The starting design is a 63-residue minibinder that lays two of its three helices against a DUF427 domain-containing protein from Actinomycetes.

Target sequence: MIRAVWNGAVLAEAPQTIRLEGNDYFPPESLRREHLVDSRTKSICPWKGLAHYYTVSVNGDVNPDAAWYYPRPSPLARRIKNHVAFWNGVRVEGEPEEAPAPPPRRRVTGCRSGASASPAV

Starting design: QPILSKEELEWLYEFYQNVAELNGNSEEIGYYYLYLYIKFPFKDEKDKAKAKAEVEEYIKKKQ

Co-folded model of the target and the binder:
């Protein structure tokens, strides 16, 4: 199991995540939504699309915009649609339960998918 | 033969509109150029111009 942990709580736990640009993207069904609050924050990724955010809330402690996802990703990033990644002190730990297939031999940048050569990224 | 798929054109149209709404103006017109640059970093200017024309034609058709 792979899990995202902050302030003593599990925010997400899944048998596998999608690794992209060094981030673990958790399936939407793996989220512990009691710790996630909708945020109005948006950010622009030129190749993934418009990122939406959650604020993480655990026992009254708040980590603003510590999670992001793409509800309408580009065709290049469609595999991470609605998957959630974490940052800003959220730790991702554990191991996948099944060894994932070897990652496709494609660049993160400039390929059919996985490009990240944006000045903003 | 088209450079951009129908799915890409639909997505770029929505993305451009969302960016324009978010920034409160249309000064973000260049975002589809950034997408093309990332997708086709080594394409020549002729291919980029054709892709730009495909996007512009799609936008006009939607109006």
């Amino acid at each position: 199991m792979i899990r995202a942990v902050w302030n003593g709580a599990v925010l997400a736990e899944a048998p596998q995540t999608i690794r992209l640009e060094g981030n673990d993207y958790f399936p939407p069904e793996s989220l512990r939504r009691e710790h996630l609050v909708d945020s109005r924050t948006k950010s622009i990724c030129p190749w993934k699309g418009l990122a939406h955010y959650y604020t993480v809330s655990v026992n009254g402690d708040v980590n603003p915009d510590a999670a992001w996802y793409y509800p309408r990703p580009s065709p290049l990033a469609r595999r991470i649609k609605n998957h959630v990644a974490f940052w800003n002190g959220v730790r991702v730990e554990g191991e996948p339960e099944e060894a994932p297939a070897p990652p496709p031999r494609r660049r993160v940048t400039g390929c059919r998918s996985g490009a990240s050569a944006s000045p903003a990224v | 033969q088209p450079i951009l798929s129908k799915e890409e054109l639909e997505w770029l149209y929505e993305f451009y509109q969302n960016v324009a709404e978010l920034n409160g103006n249309s000064e973000e017109i260049g975002y589809y150029y950034l997408y093309l640059y990332i997708k086709f970093p080594f394409k020549d200017e002729k291919d980029k111009a054709k892709a730009k024309a495909e996007v512009e034609e799609y936008i006009k058709k939607k109006q």

Every structure here, and every gain or loss in binding, is a computed prediction that no measurement has confirmed.

On the binder's first helix, Trp11 rests against the target's Gly49, Pro73, Ser74 and Pro75 and hydrogen bonds to the target backbone at Arg72 and Pro73. Binder Glu7 and Glu8 also meet Pro75, and Glu7 forms a salt bridge with target Arg78. Further along, binder Phe15 covers target Ile44 and Gly49, binder Asn18 meets target Leu50, and binder Val19 and Leu22 gather around Ile44, with Leu22 also reaching target Lys42.

From the binder's second helix, Tyr31 touches target Ile44, Leu34 target Pro46, Tyr35 target Ser74 and Leu76, and Ile38 target Trp47. Of these target residues, Ile44 and Leu50 lie in strands and the rest in loops. Each trial mutates the best design so far, called the template, and is judged against it.

What happens when the first helix takes two different aromatic rings, W11Y and F15H? The variant ranks far lower and cannot be placed reliably on the target. Tyrosine probably covers less of the target's Pro73 to Pro75 loop than tryptophan, and histidine is a more polar neighbour for target Ile44 than phenylalanine. Either mutation could be responsible.

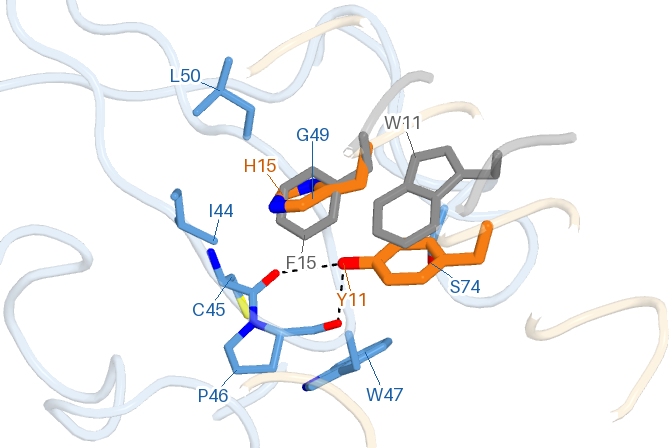
W11Y and F15H, with old side chains in gray and new ones in orange, beside target Ile44, Gly49, Ser74 and their neighbours in blue. Only one of the repeated predictions is pictured each time, with dashes for its possible hydrogen bonds; some don't hold up in repeat predictions, and the text doesn't count them.

Suppose the same positions become W11D and F15L? The predicted effect is strongly negative, and no dependable pose emerges. Aspartate puts a short, charged group where a broad ring lay against the target's prolines, while leucine stays hydrophobic but lacks the flat face that covered target Gly49.

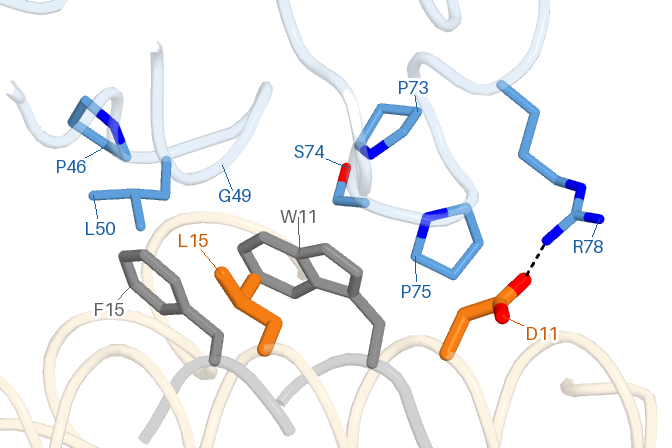
W11D and F15L near target Gly49, Pro73, Ser74 and Pro75.

What about F40Y and P41L, at the end of the second helix? This variant ranks far higher and becomes the template. Neither old residue has a lasting contact, whereas binder Tyr40 lies against target Pro46 and Trp47, and binder Leu41 against target Leu76.

The pose shifts as well. Binder Tyr33, Leu36 and Tyr37 pick up target Ile44, Pro46 and Trp47 respectively, while binder Glu8, Tyr31 and Tyr35 let go of target Pro75, Ile44 and Leu76. The gain plausibly comes from covering the hydrophobic loops more fully, and replacing proline, which lacks a backbone NH, may also steady the helix end. The two mutations arrive together, so neither can be credited alone.

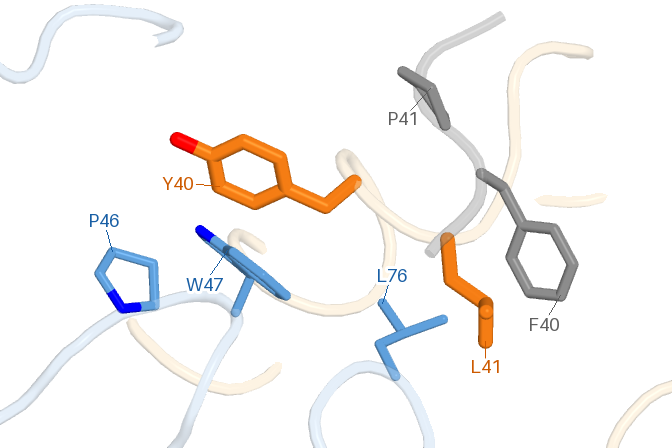
F40Y and P41L with target Pro46, Trp47 and Leu76, the old binder overlaid on the new pose.

How does this template respond to W11L and L41V? It underperforms badly in silico, with no convincing placement. Leucine at binder position 11 cannot supply tryptophan's side-chain hydrogen bonding. Valine at position 41 is shorter and less suited to a helix, so it may fall short of target Leu76.

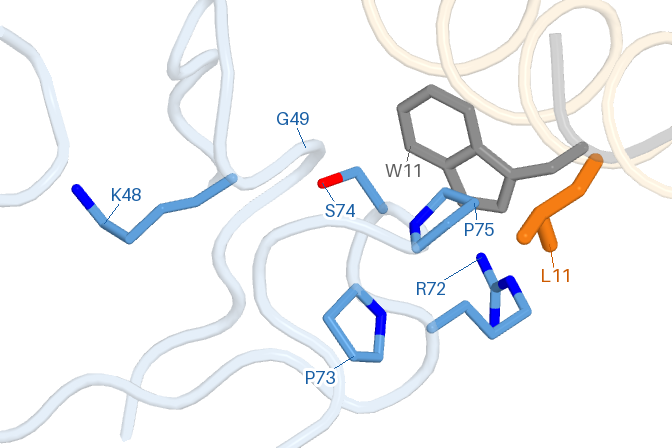
W11L overlaid on the earlier pose, beside target Gly49 and Arg72 to Pro75.

Would F15Y with Y33L, one mutation on each of those helices, make a difference? The variant ranks much lower, and its pose is uncertain. Both original rings touch target Ile44, with binder Phe15 also on target Gly49 and binder Tyr33 on target Pro46. An added hydroxyl may be costly to bury there, or leucine may fill the space poorly.

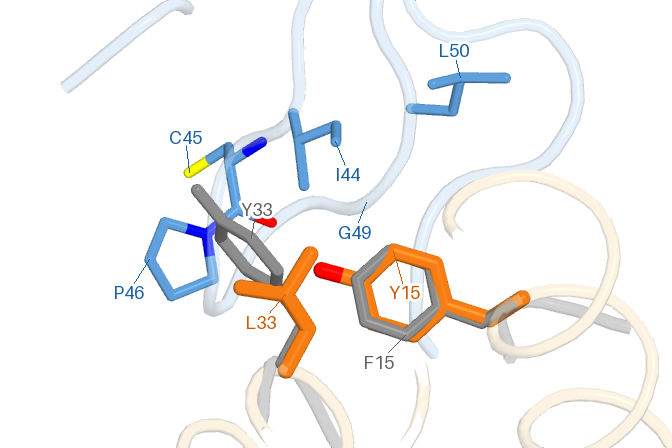
F15Y and Y33L overlaid on the earlier pose, with target Ile44, Pro46 and Gly49.

What if W11N is paired with N23V, in the loop after the first helix? The predicted effect is large and negative, leaving no reliable pose. Binder Asn23 only grazes target Ile44, so it has little contact to lose. The likelier cost is at position 11, where asparagine can donate hydrogen bonds but has little of tryptophan's reach or surface.

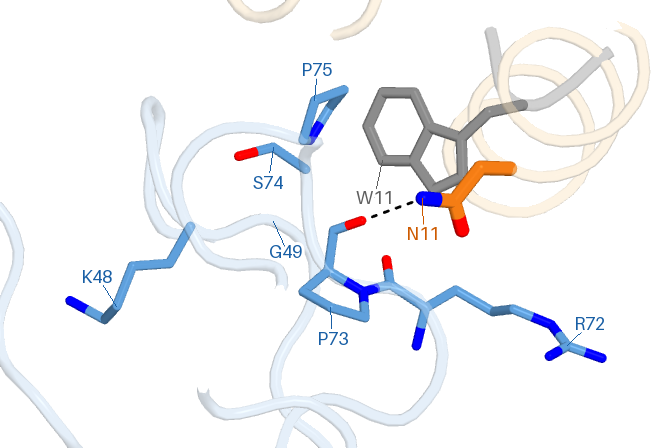
W11N beside target Gly49 and Arg72 to Pro75.

How do the flexible side chains of W11Q and L41M fare? They rank far below the template, without a settled placement. Methionine could in principle replace leucine against target Leu76, but glutamine offers no ring to the target's prolines. Both may also pay more to be held still.

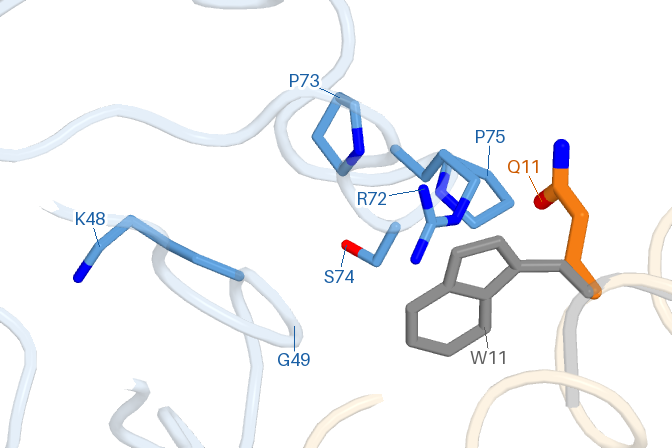
W11Q overlaid on the earlier pose, near target Pro73, Ser74 and Pro75.

And if a phenylalanine and a leucine trade places, as F15L and L41F? The variant underperforms by a wide margin in silico. Binder Phe41 reaches target Trp47, Leu76, Arg106 and Val108, with a backbone hydrogen bond to Arg106, and binder Trp11 gains target Trp47. Yet binder Leu15 only brushes target Ile44, Cys45 and Pro46 and leaves Gly49, while binder Leu22 loses target Leu50 and binder Tyr37 loses target Ser74. New contacts at the edge apparently do not repay looser packing in the middle.

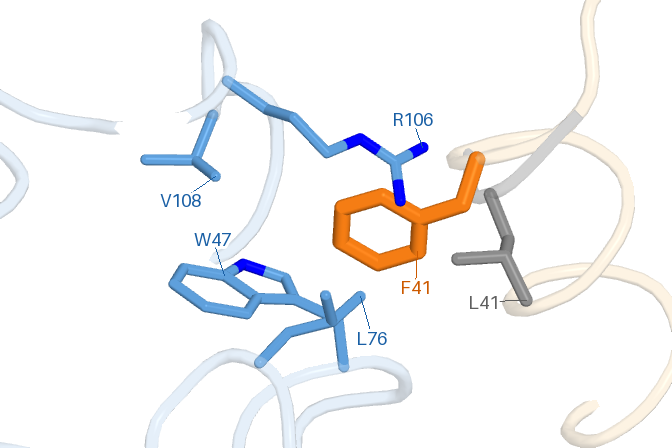
L41F with target Trp47, Leu76, Arg106 and Val108, the old binder overlaid on the new pose.

Where do W11H and F15Y leave the design? It ranks far lower, with no trustworthy pose. Histidine keeps a ring NH and tyrosine keeps a benzene ring, but both are more polar than the residues they replace over target Gly49. Being aromatic does not seem to be enough for this pair.

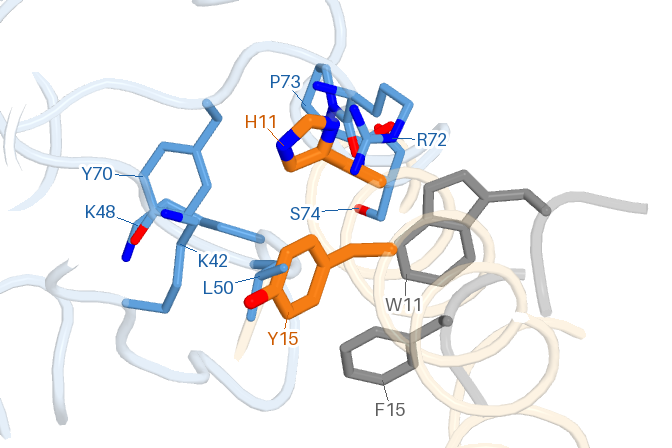
W11H and F15Y overlaid on the earlier pose, with target Lys48, Leu50, Arg72 and Pro73.

What comes of L22W on the first helix and Y37F on the second? The predicted effect is sharply negative, and the placement becomes unclear. Binder Leu22 sits against target Lys42 and Leu50, where tryptophan may be too bulky. Binder Tyr37 meets target Trp47, Ser74 and Leu76, and its hydroxyl may suit that partly polar spot, although no hydrogen bond is seen.

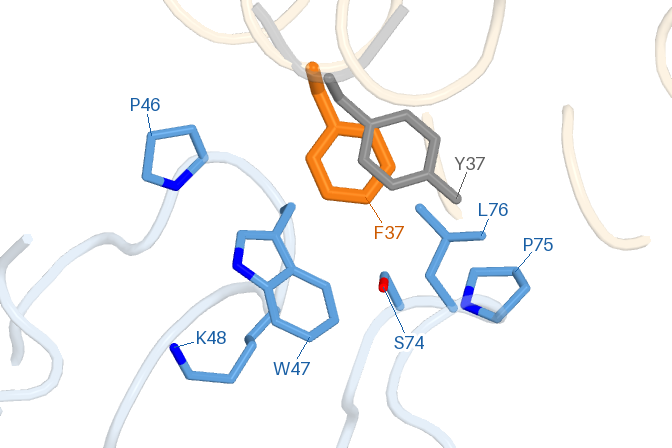
Y37F overlaid on the earlier pose, among target Trp47, Ser74 and Leu76.

How does W11Y do alongside L22Q? The pair ranks much lower and yields no firm pose. Glutamine makes the binder's contact with target Leu50 more polar. Tyrosine at position 11 has now lost with two different partners, which suggests, without proving, that it is a poor substitute for tryptophan.

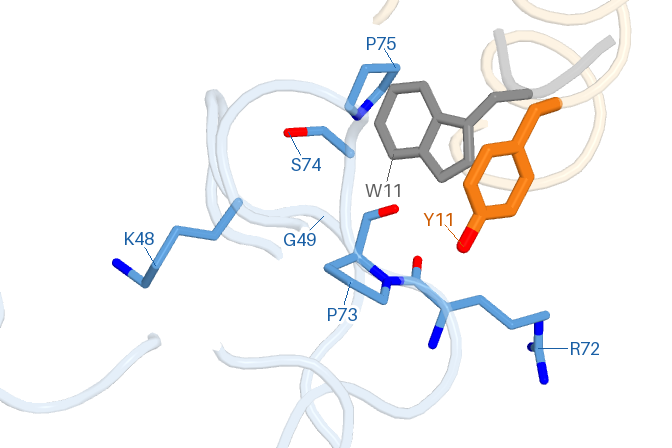
W11Y overlaid on the earlier pose, beside target Gly49 and Arg72 to Pro75.

What should we expect from V19E and Y37H? In silico they underperform heavily, and the binder has no clear position. Glutamate brings a charge to the spot where valine touches the hydrophobic target Ile44. Histidine may be too small to span target Trp47 and Leu76 as tyrosine does.

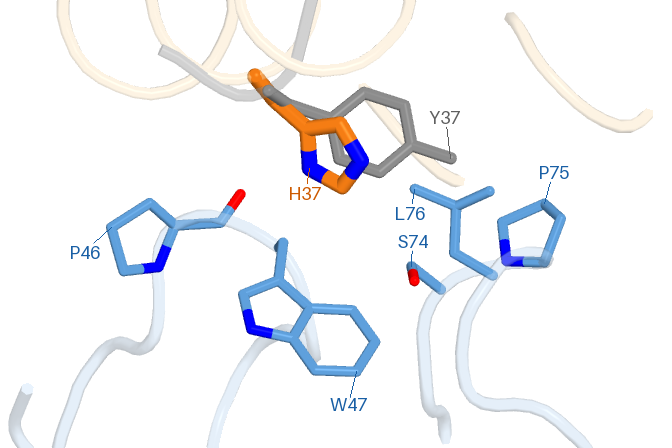
Y37H overlaid on the earlier pose, with target Trp47, Ser74 and Leu76.

Suppose the first helix carries E14K and V19W? The variant ranks far lower, again without a reliable pose. Binder Glu14 forms a salt bridge with target Arg72, which lysine would be expected to repel. Tryptophan keeps position 19 hydrophobic but may crowd the side chains around target Ile44.

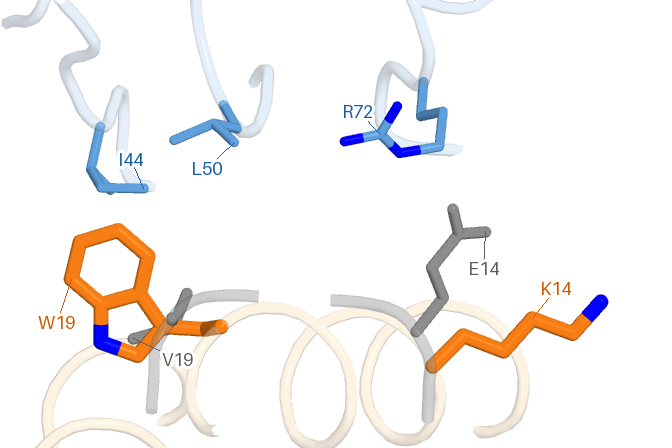
V19W and E14K with target Ile44, Leu50 and Arg72.

Which way do W11T and L36Y move the design? The predicted effect is strongly negative, and the complex is poorly defined. Threonine is small and branched, unlikely to cover the target loop that binder Trp11 holds. On the second helix, tyrosine may not fit where leucine meets target Pro46.

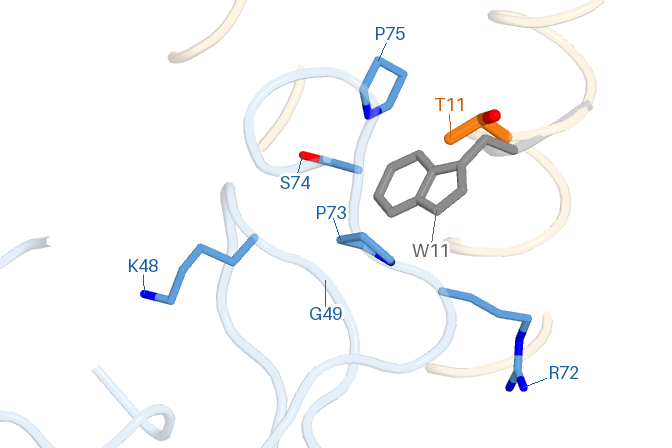
W11T overlaid on the earlier pose, near target Gly49, Pro73 and Pro75.

What follows from F15I together with Y40R? The design ranks much lower and finds no dependable placement. Two aromatic faces go at once, one from target Ile44 and Gly49 and the other from target Pro46 and Trp47. Branched isoleucine and charged arginine may each struggle to reproduce that flat packing.

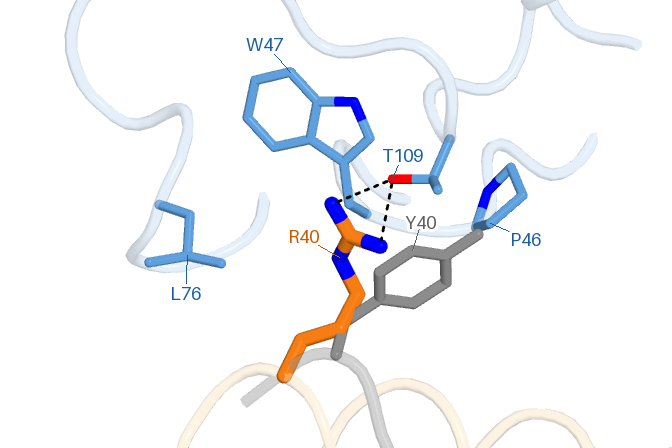
Y40R with target Pro46, Trp47, Leu76 and Thr109.

What about two charged residues, N23K in the loop and L36E on the second helix? The variant outperforms the template in silico and takes its place. Binder Lys23 settles against target Ile44, which asparagine only grazed, presumably using the hydrocarbon stretch of its side chain. Binder Glu36 keeps just a trace of leucine's contact with target Pro46, and binder Leu22 loses target Leu50. The lysine packing is a plausible source of the gain, but this trial does not isolate it.

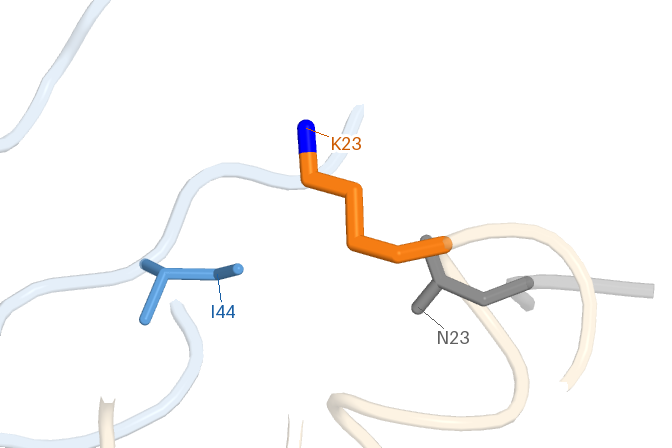
N23K beside target Ile44.

Does anything change with Y13L on the binder's first helix and K50Q on its third? The ranking is about level, so the template stays. Neither position has a lasting target contact before or after, which fits a neutral result.

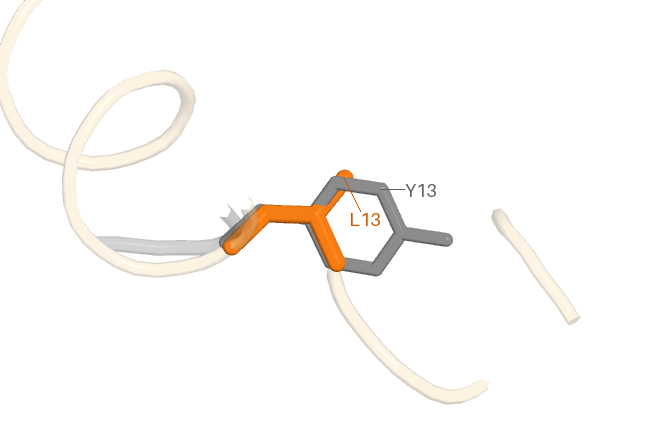
Y13L, with no target residue near enough to draw.

How about N25I in the loop and E28S early in the second helix? The predicted effect is strongly negative. Neither position holds the target in either design, so their own contacts do not explain it. Binder Lys23 does lose target Ile44, which could mean that the loop or the start of the helix has been disturbed.

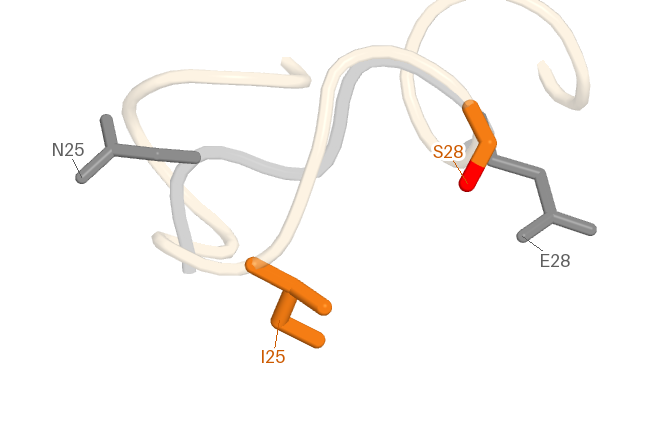
N25I and E28S, with no target residue near enough to draw.

What do two acids bring, N18D on the first helix and I29E on the second? The predicted effect is roughly neutral, and the template is kept. Binder Asn18 only skims target Leu50 and Arg72, whereas Asp18 rests on Leu50 and forms a salt bridge with Arg72. Binder position 29 makes no steady contact either way, and binder Lys23 loses target Ile44. The gain and the loss may cancel.

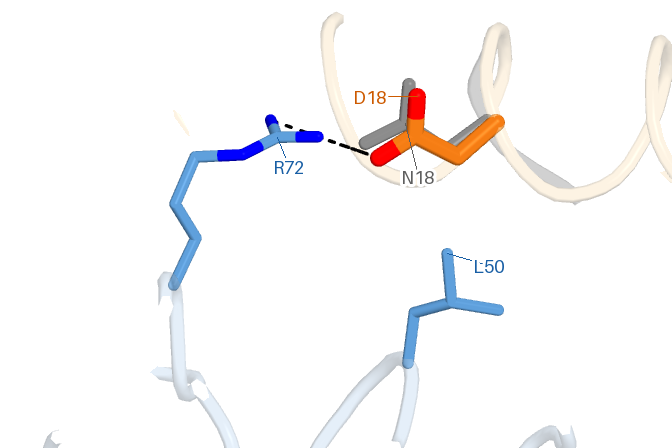
N18D with target Leu50 and Arg72.

The best design overall carries F40Y, P41L, N23K and L36E. It ranks far higher than the starting design, and its interface is predicted with confidence.

Final design: QPILSKEELEWLYEFYQNVAELKGNSEEIGYYYLYEYIKYLFKDEKDKAKAKAEVEEYIKKKQ

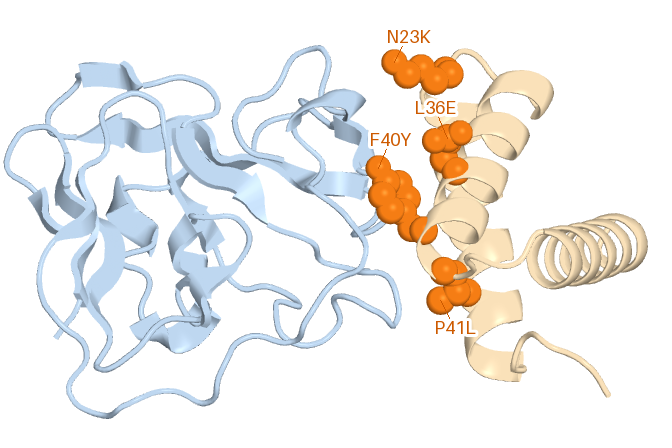
The final complex, with the target in pale blue, the binder in pale orange and the side chains that differ from the start as orange spheres.

So what does this target want from a binder? On the first helix, the predictions favor tryptophan at position 11, covering the target's Pro73 to Pro75 loop and hydrogen bonding to its backbone, and phenylalanine at position 15, over target Ile44 and Gly49. Every variant that replaces either ranks far lower, though always with two mutations present. Around target Ile44 they favor the nonpolar surfaces of binder Val19, Leu22, Tyr33 and the stem of Lys23. Acids at binder positions 7 and 14 pair with target Arg78 and Arg72.

On the second helix, they favor tyrosines at positions 37 and 40 and leucine at 41, which together cover target Pro46, Trp47 and Leu76. In the final model, binder Tyr40 and Leu41 also make backbone hydrogen bonds to target Arg107, and binder Lys43 lies against it.

The predictions argue against shrinking the binder's interface rings or changing their polarity, putting charge or bulk at position 19, and facing target Arg72 with a positive residue, although each warning rests on paired mutations. They also favor keeping binder Asn25 and Glu28, which appear to matter as a pair even without a steady contact with the target.